Swaps in a nanobody designed against a Geomonas sulfate transporter

The target was a sulfate transporter from Geomonas, possibly just one domain of it.

Target sequence: MDELTIESWQDPAAPGALGMKLTGSVTIAQAAGLKDELVAALGKGKDLKLDVSQVSEIDLTGLQLLEATHRSATLAGKLFCLEIGGNRAYLDTVEAAGFRRHMGCKHDTKNTCIWVGGDY

Starting nanobody, numbered sequentially along the chain: QVQLVESGGGLVQAGGSLTLSCVASGRTDSIKWMGWFRQAPGKEREFVAAIRRGINYMNYADSVKGRFTISRDDAKNTVYLQMNSLKPEETAVYYCAAQKEPKILLDADDVDYWGQGTQVTVSS

Modelled complex:
């Protein structure tokens, strides 16, 4: 029930980016482990493309982890991009928790804020 | 001390499949990642796939994404590489690798233990 699968790939066309895909649950039960892996990915000095299209469940802790990851990437001068793929479970939770933005984040000078856009 | 032993290599036609196995023995409790690299004649050893110990996290070279699957059997200290839709350019010696550091296994220079290698030959 509380399973999370993480898969990653290096994009040969963009060697400065690590692609990462999450399948399953991103909740408080997974948060500490996933935090470590996201920090490690950013520590490789790479931009991060995170695919959440197959996330079946995310809670407030999961959303806060994504926000913290985006902030860390921004401070390090790296891009953190989400691929949502129309995931209604994800989008509904983002909206219900009040994370959705219509404008970029205060510190997002490259329009990379993960809460802006999407087809809510 | 960790010893890695590969098996499952061989000759296969293009489009075919093989499964490689790697058995780890010795002091394996310090191993955080296991995986596979390959070396074609005249080329440097390149990353293929790796799996994290303790969590369900797999890292793949983009060139094998969707065709290769890495998995593990923790009870047997064994890692498997299922290779499907094989291409002639994937002919190489495949090496099992183990890494003690928790950072993602991607670079040969970070590998702590190597196997002896198993030959995979893909004929056209």
């Amino acid at each position: 029930m509380d399973e999370l699968t993480i898969e990653s790939w290096q994009d040969p066309a963009a060697p400065g980016a690590l692609g990462m895909k999450l399948t399953g649950s991103v909740t408080i039960a997974q948060a500490a482990g996933l935090k470590d892996e996201l920090v490690a990915a950013l520590g490789k000095g790479k931009d991060l493309k995170l695919d959440v299209s197959q996330v079946s469940e995310i809670d407030l802790t999961g959303l806060q982890l994504l926000e913290a990851t985006h902030r860390s990437a921004t401070l390090a001068g790296k891009l953190f991009c989400l691929e949502i793929g129309g995931n209604r479970a994800y989008l509904d939770t983002v909206e219900a928790a009040g994370f959705r933005r219509h404008m970029g984040c205060k510190h997002d000078t490259k329009n990379t804020c993960i809460w802006v856009g999407g087809d809510y | 001390q960790v010893q890695l032993v590969e098996s499952g290599g061989g000759l296969v036609q293009a489009g075919g499949s093989l499964t490689l196995s790697c058995v780890a023995s010795g002091r394996t409790d310090s191993i955080k990642w296991m995986g596979w690299f390959r070396q074609a004649p005249g080329k440097e050893r390149e990353f293929v796939a790796a799996i994290r110990r303790g969590i369900n996290y797999m890292n793949y070279a983009d060139s094998v994404k969707g065709r290769f699957t890495i998995s593990r059997d923790d009870a047997k200290n064994t890692v498997y590489l299922q290779m499907n839709s094989l291409k002639p350019e994937e002919t190489a010696v495949y090496y099992c690798a183990a890494q003690k550091e928790p950072k993602i296994l991607l670079d040969a220079d970070d590998v702590d233990y190597w196997g002896q290698g198993t030959q995979v030959t893909v004929s056209s």

All structures and effects on binding described here came from prediction, and none from a laboratory measurement.

With N56D, in the binder's CDR2, binding was predicted to be poorer than for the starting design, which remained the baseline. Like the asparagine, the aspartate hydrogen-bonded to and rested against target T5, and its backbone still paired with target I6. The contacts did not explain the loss, although an added negative charge may have been unwelcome on this acidic stretch of the target.

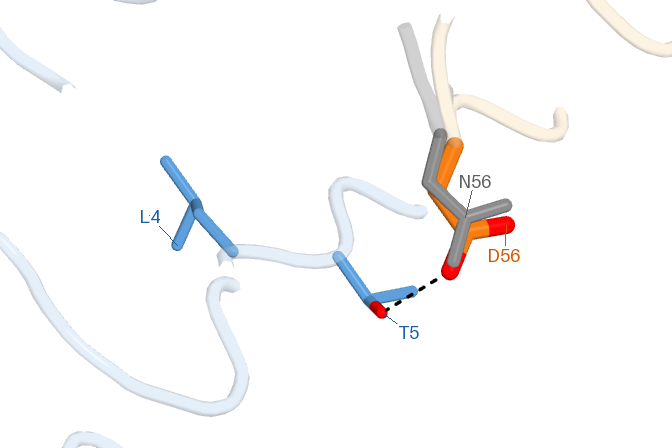
N56D beside target L4 and T5, with the old side chain in gray, the new one in orange and the target's residues in blue. Each close-up shows one of several predicted models, with close polar atoms joined by dashes; the text goes by what most predictions agree on, which may be fewer bonds.

In silico, the mutant combining Y57R in CDR2 with I104F in CDR3 improved in affinity, and it became the baseline. Arginine retained the tyrosine's hydrogen bond to target S8 and its packing against I6 and E37, while adding a salt bridge to E37. Phenylalanine extended across A40, A41 and K44 of the target helix, where isoleucine had reached only K44. Both changes made chemical sense, but this mutant could not separate their contributions.

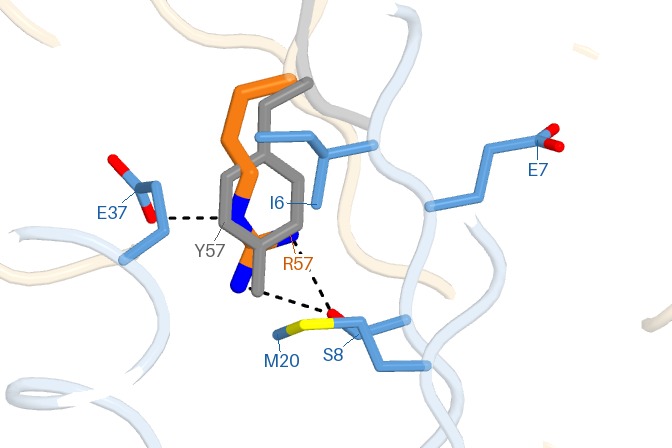
Y57R with target I6, E7, S8, M20 and E37.

The CDR2 swap M58K was computed to harm binding and was dropped. Lysine preserved the methionine's backbone hydrogen bonds to target I6 and S8 and still lay against E7. The contacts offered no explanation, and placing a positive charge near that glutamate was evidently not enough to help.

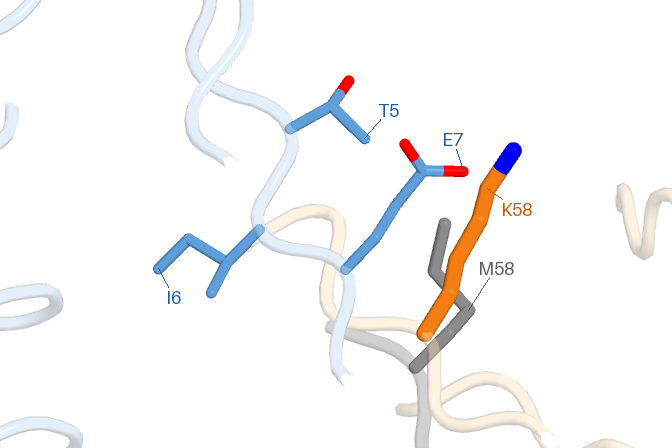
M58K with target T5, I6 and E7.

With R57D, predicted binding weakened sharply, and the arginine stayed. The mutant could not be placed on the target with confidence, so there were no new contacts to read. Aspartate was probably too short to reproduce the arginine's interactions, and it would have brought a like charge toward target E37.

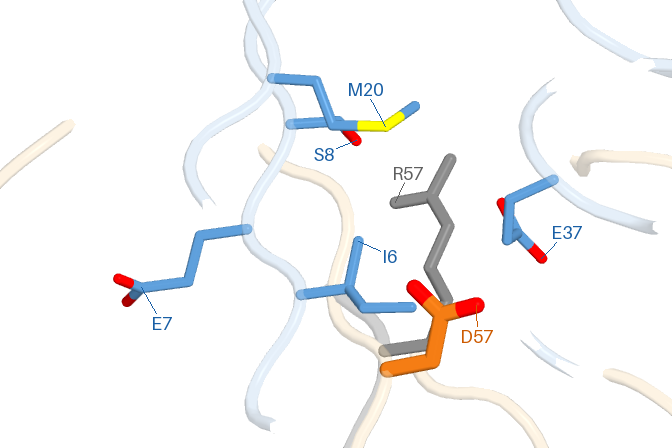
R57D with target I6, E7, S8, M20 and E37.

F104E left the binder's modelled hold on the target about as it was, and the baseline kept phenylalanine. Glutamate gave up the ring's packing on the target helix, instead forming a salt bridge with K44 and hydrogen bonds to S8 and Q10. Polar interactions apparently made up for the lost nonpolar surface.

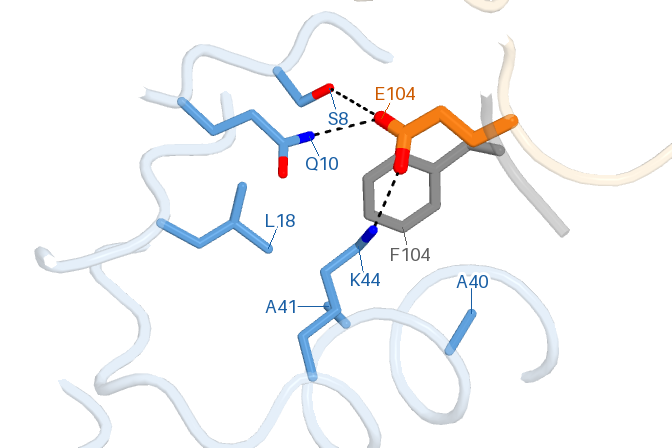
F104E with target S8, Q10, L18, A40, A41 and K44.

With P102F in CDR3, the mutant was predicted to bind about as well as the baseline, and the swap was not retained. Proline had made no consistent contact, and phenylalanine only grazed target E37. The position seemed too peripheral for a larger side chain to matter.

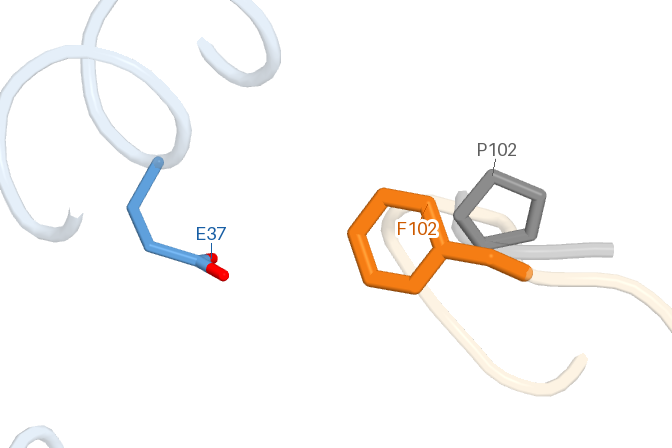
P102F with target E37.

When I55R was made in CDR2, binding was expected to be better, and this mutant became the baseline. Isoleucine had only brushed target E37, and arginine found no stable partner, although binder F47 now lay against target Q10. The local contacts did not account for the gain. General attraction to the acidic face of the target helix was one possibility.

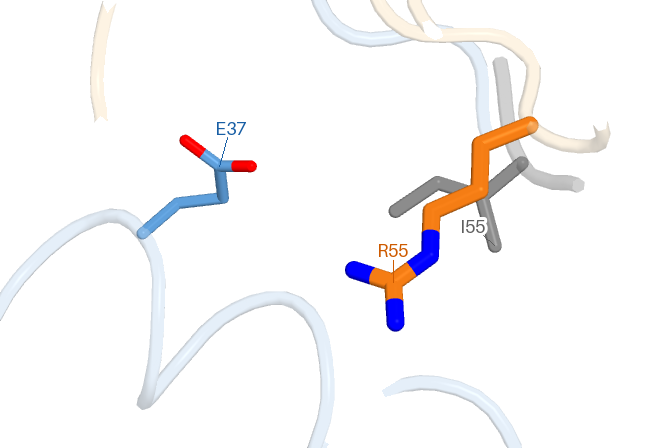
I55R with target E37.

The N56I mutant's computed affinity fell far below the baseline's, and it was discarded. The backbone pairing with target I6 survived, but the packing against T5 did not, and a salt bridge gained between binder R52 and target E37 did not rescue the design. A branched, nonpolar side chain may have fitted this strand edge poorly.

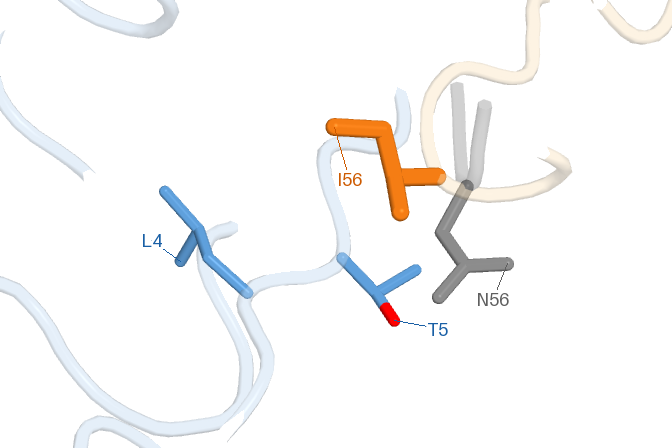
N56I with target L4 and T5.

Restoring two starting residues together, through R57Y and F104I, was harmful to predicted binding, so the baseline stood. Tyrosine lay against target I6, G33 and E37, but lacked the arginine's salt bridge to E37 and hydrogen bond to S8. Isoleucine made a backbone hydrogen bond to E37 but lost the ring's packing against target L18, A40, A41 and K44. Either change could have contributed.

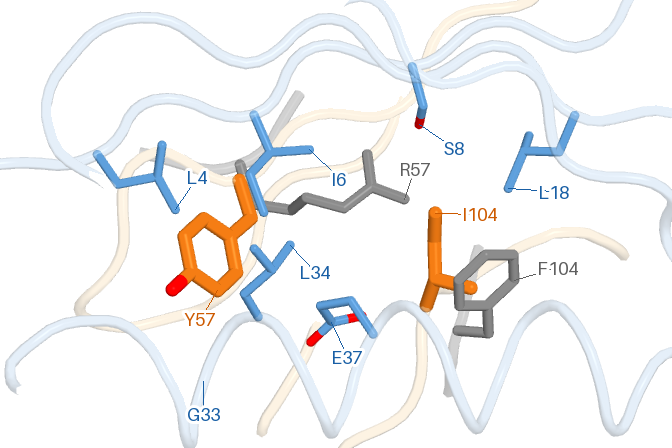
R57Y and F104I with target L4, I6, S8, L18, G33, L34 and E37.

With R57Q and F104L together, modelled binding weakened greatly, and neither swap was kept. Glutamine still lay along target I6 and E37, but offered E37 only a neutral hydrogen bond and no longer bonded to S8. Leucine left the helix patch and merely skimmed S8. Binder N59 also lost its hydrogen bond to target Q10, so the damage could not be assigned to one site.

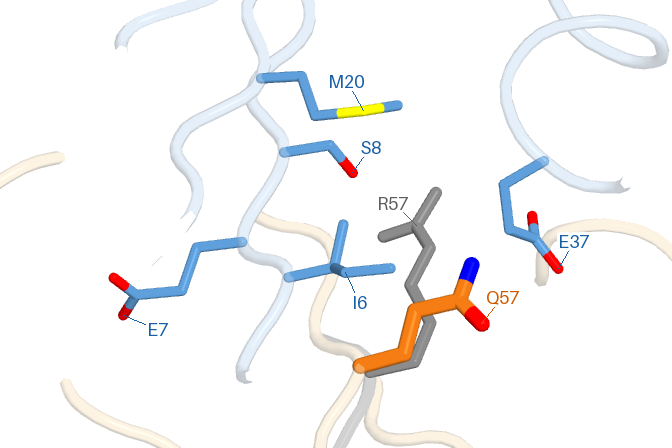
R57Q with target I6, E7, S8, M20 and E37.

N59L, in CDR2, left the predicted hold on the target far looser, and it was rejected. Asparagine had hydrogen-bonded to target S8 and Q10, whereas the leucine mutant yielded no reliable bound arrangement. Leucine is similar in size but has no polar side-chain atoms, which suggested that those bonds helped to seat the binder.

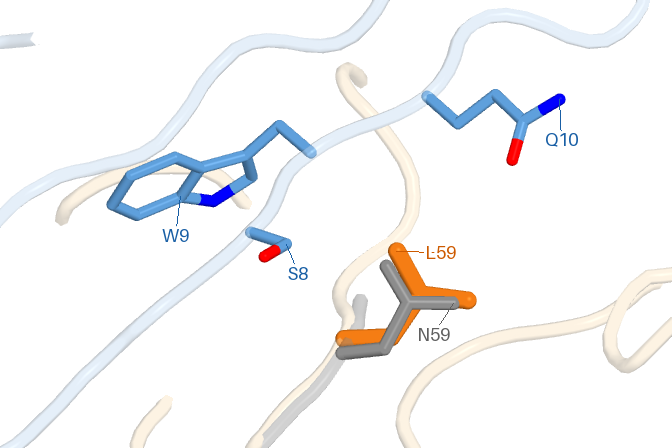
N59L with target S8, W9 and Q10.

With N56T, the mutant likely fell below the baseline as a binder, and asparagine was retained. Like isoleucine, threonine kept the backbone pairing with target I6 and lost the packing against T5. Both branch close to the backbone, which may have been awkward here. Since aspartate had also fared worse, the preference seemed to involve asparagine's neutral amide as well as its shape.

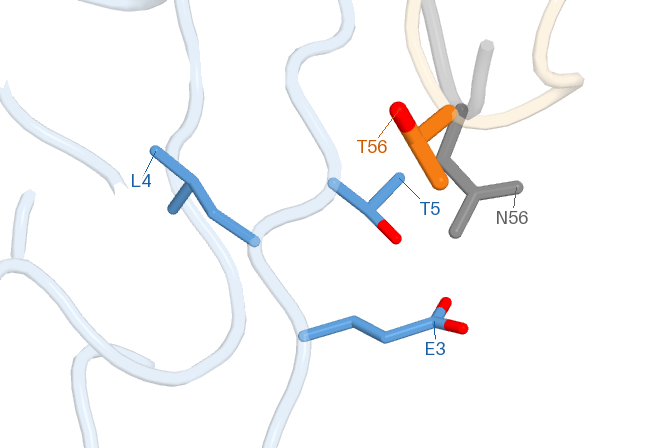
N56T with target E3, L4 and T5.

When R57Y was made alone, binding was predicted to be much poorer, and the baseline was unchanged. Tyrosine again lay against target I6, G33 and E37 without the salt bridge or the S8 hydrogen bond. Binder N59 also lost its bond to target Q10, and binder Y60 its packing on target W9. This isolated the value of the arginine, which may have steadied the neighbouring contacts too. The drop was larger than when F104I accompanied it, so the effects did not appear simply additive.

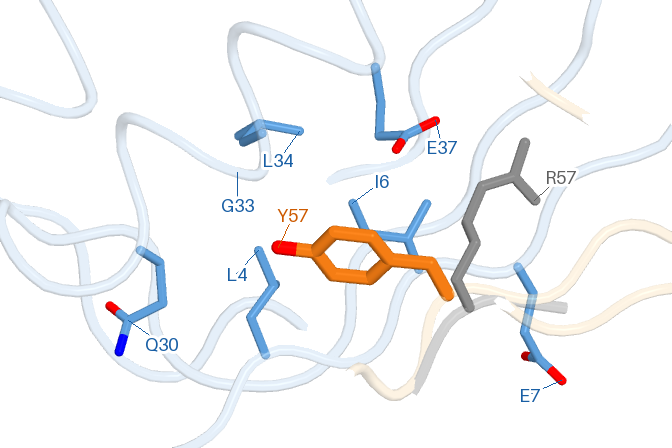
R57Y with target L4, I6, E7, Q30, G33, L34 and E37.

In silico, affinity declined for the mutant carrying M58T and F104L, and both were dropped. Threonine maintained the backbone pairing with target I6 and S8 but lost methionine's packing against E7. Leucine made only glancing contact with target K44, again failing to cover the patch that phenylalanine had occupied. Neither swap was tested alone, so the cause remained uncertain.

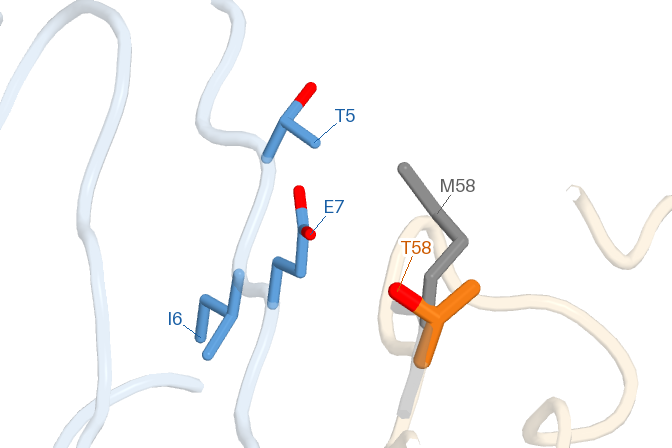
M58T with target T5, I6 and E7.

L106D, in CDR3, was predicted to benefit binding and was carried forward. Leucine had no consistent contact in the baseline, whereas aspartate packed against and hydrogen-bonded to target Q10 and formed a salt bridge with K44. Binder K103 and F104 also gained contacts with K44. A small acid probably suited this spot because it could link the target's strand to its helix.

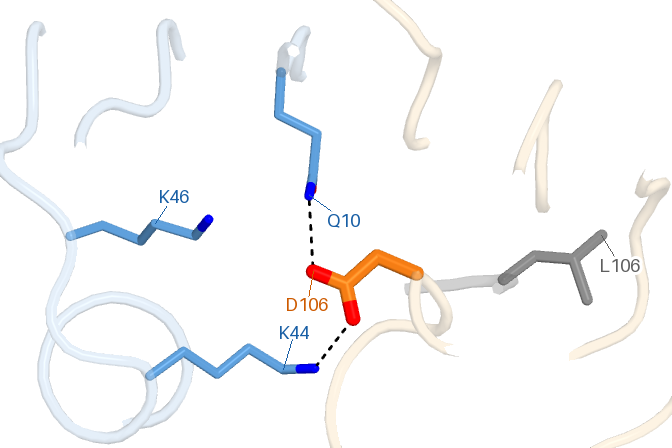
L106D with target Q10, K44 and K46.

That mutant was the best design overall. It carried I55R, Y57R, I104F and L106D, and was predicted to bind far better than the start, with a confidently modelled interface. In this complex, binder R55 formed a salt bridge with target D36, a possible rationale for its earlier gain.

Final sequence: QVQLVESGGGLVQAGGSLTLSCVASGRTDSIKWMGWFRQAPGKEREFVAAIRRGRNRMNYADSVKGRFTISRDDAKNTVYLQMNSLKPEETAVYYCAAQKEPKFLDDADDVDYWGQGTQVTVSS

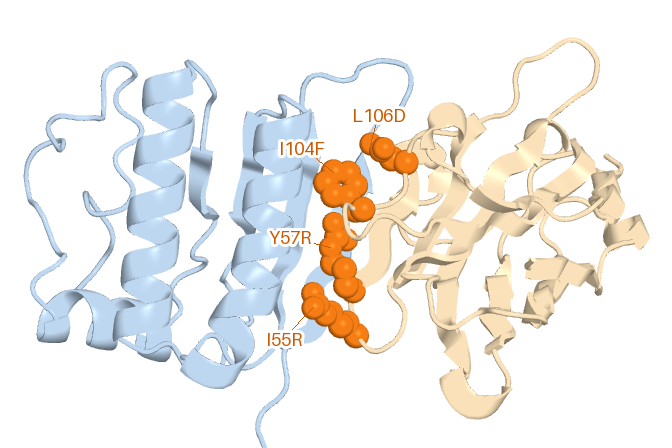
The whole final complex, with the target in pale blue, the binder in pale orange and the side chains that differ from the start as orange spheres.

The predictions favored a binder that paired its backbone with the target strand at I6, S8 and Q10, using binder positions 56, 58, 60 and 62, while binder Y60 and K65 rested on target W9. Along that strand they preferred asparagine at 56, methionine at 58 and an asparagine at 59 able to hydrogen-bond to target S8 and Q10. Against the target helix, they favored matched charges: arginines at binder 55 and 57 toward D36 and E37, and aspartate at 106 toward K44. Position 104 accommodated either phenylalanine, covering target L18, A40, A41 and K44, or, before D106 was introduced, a glutamate bridging to K44.

The swaps to avoid, by these predictions, were acidic or branched residues at binder 56, replacement of the arginine at 57, lysine at 58 and leucine at 59. Leucine or isoleucine at 104 and threonine at 58 also looked unpromising, though those swaps were only tested in combination with others.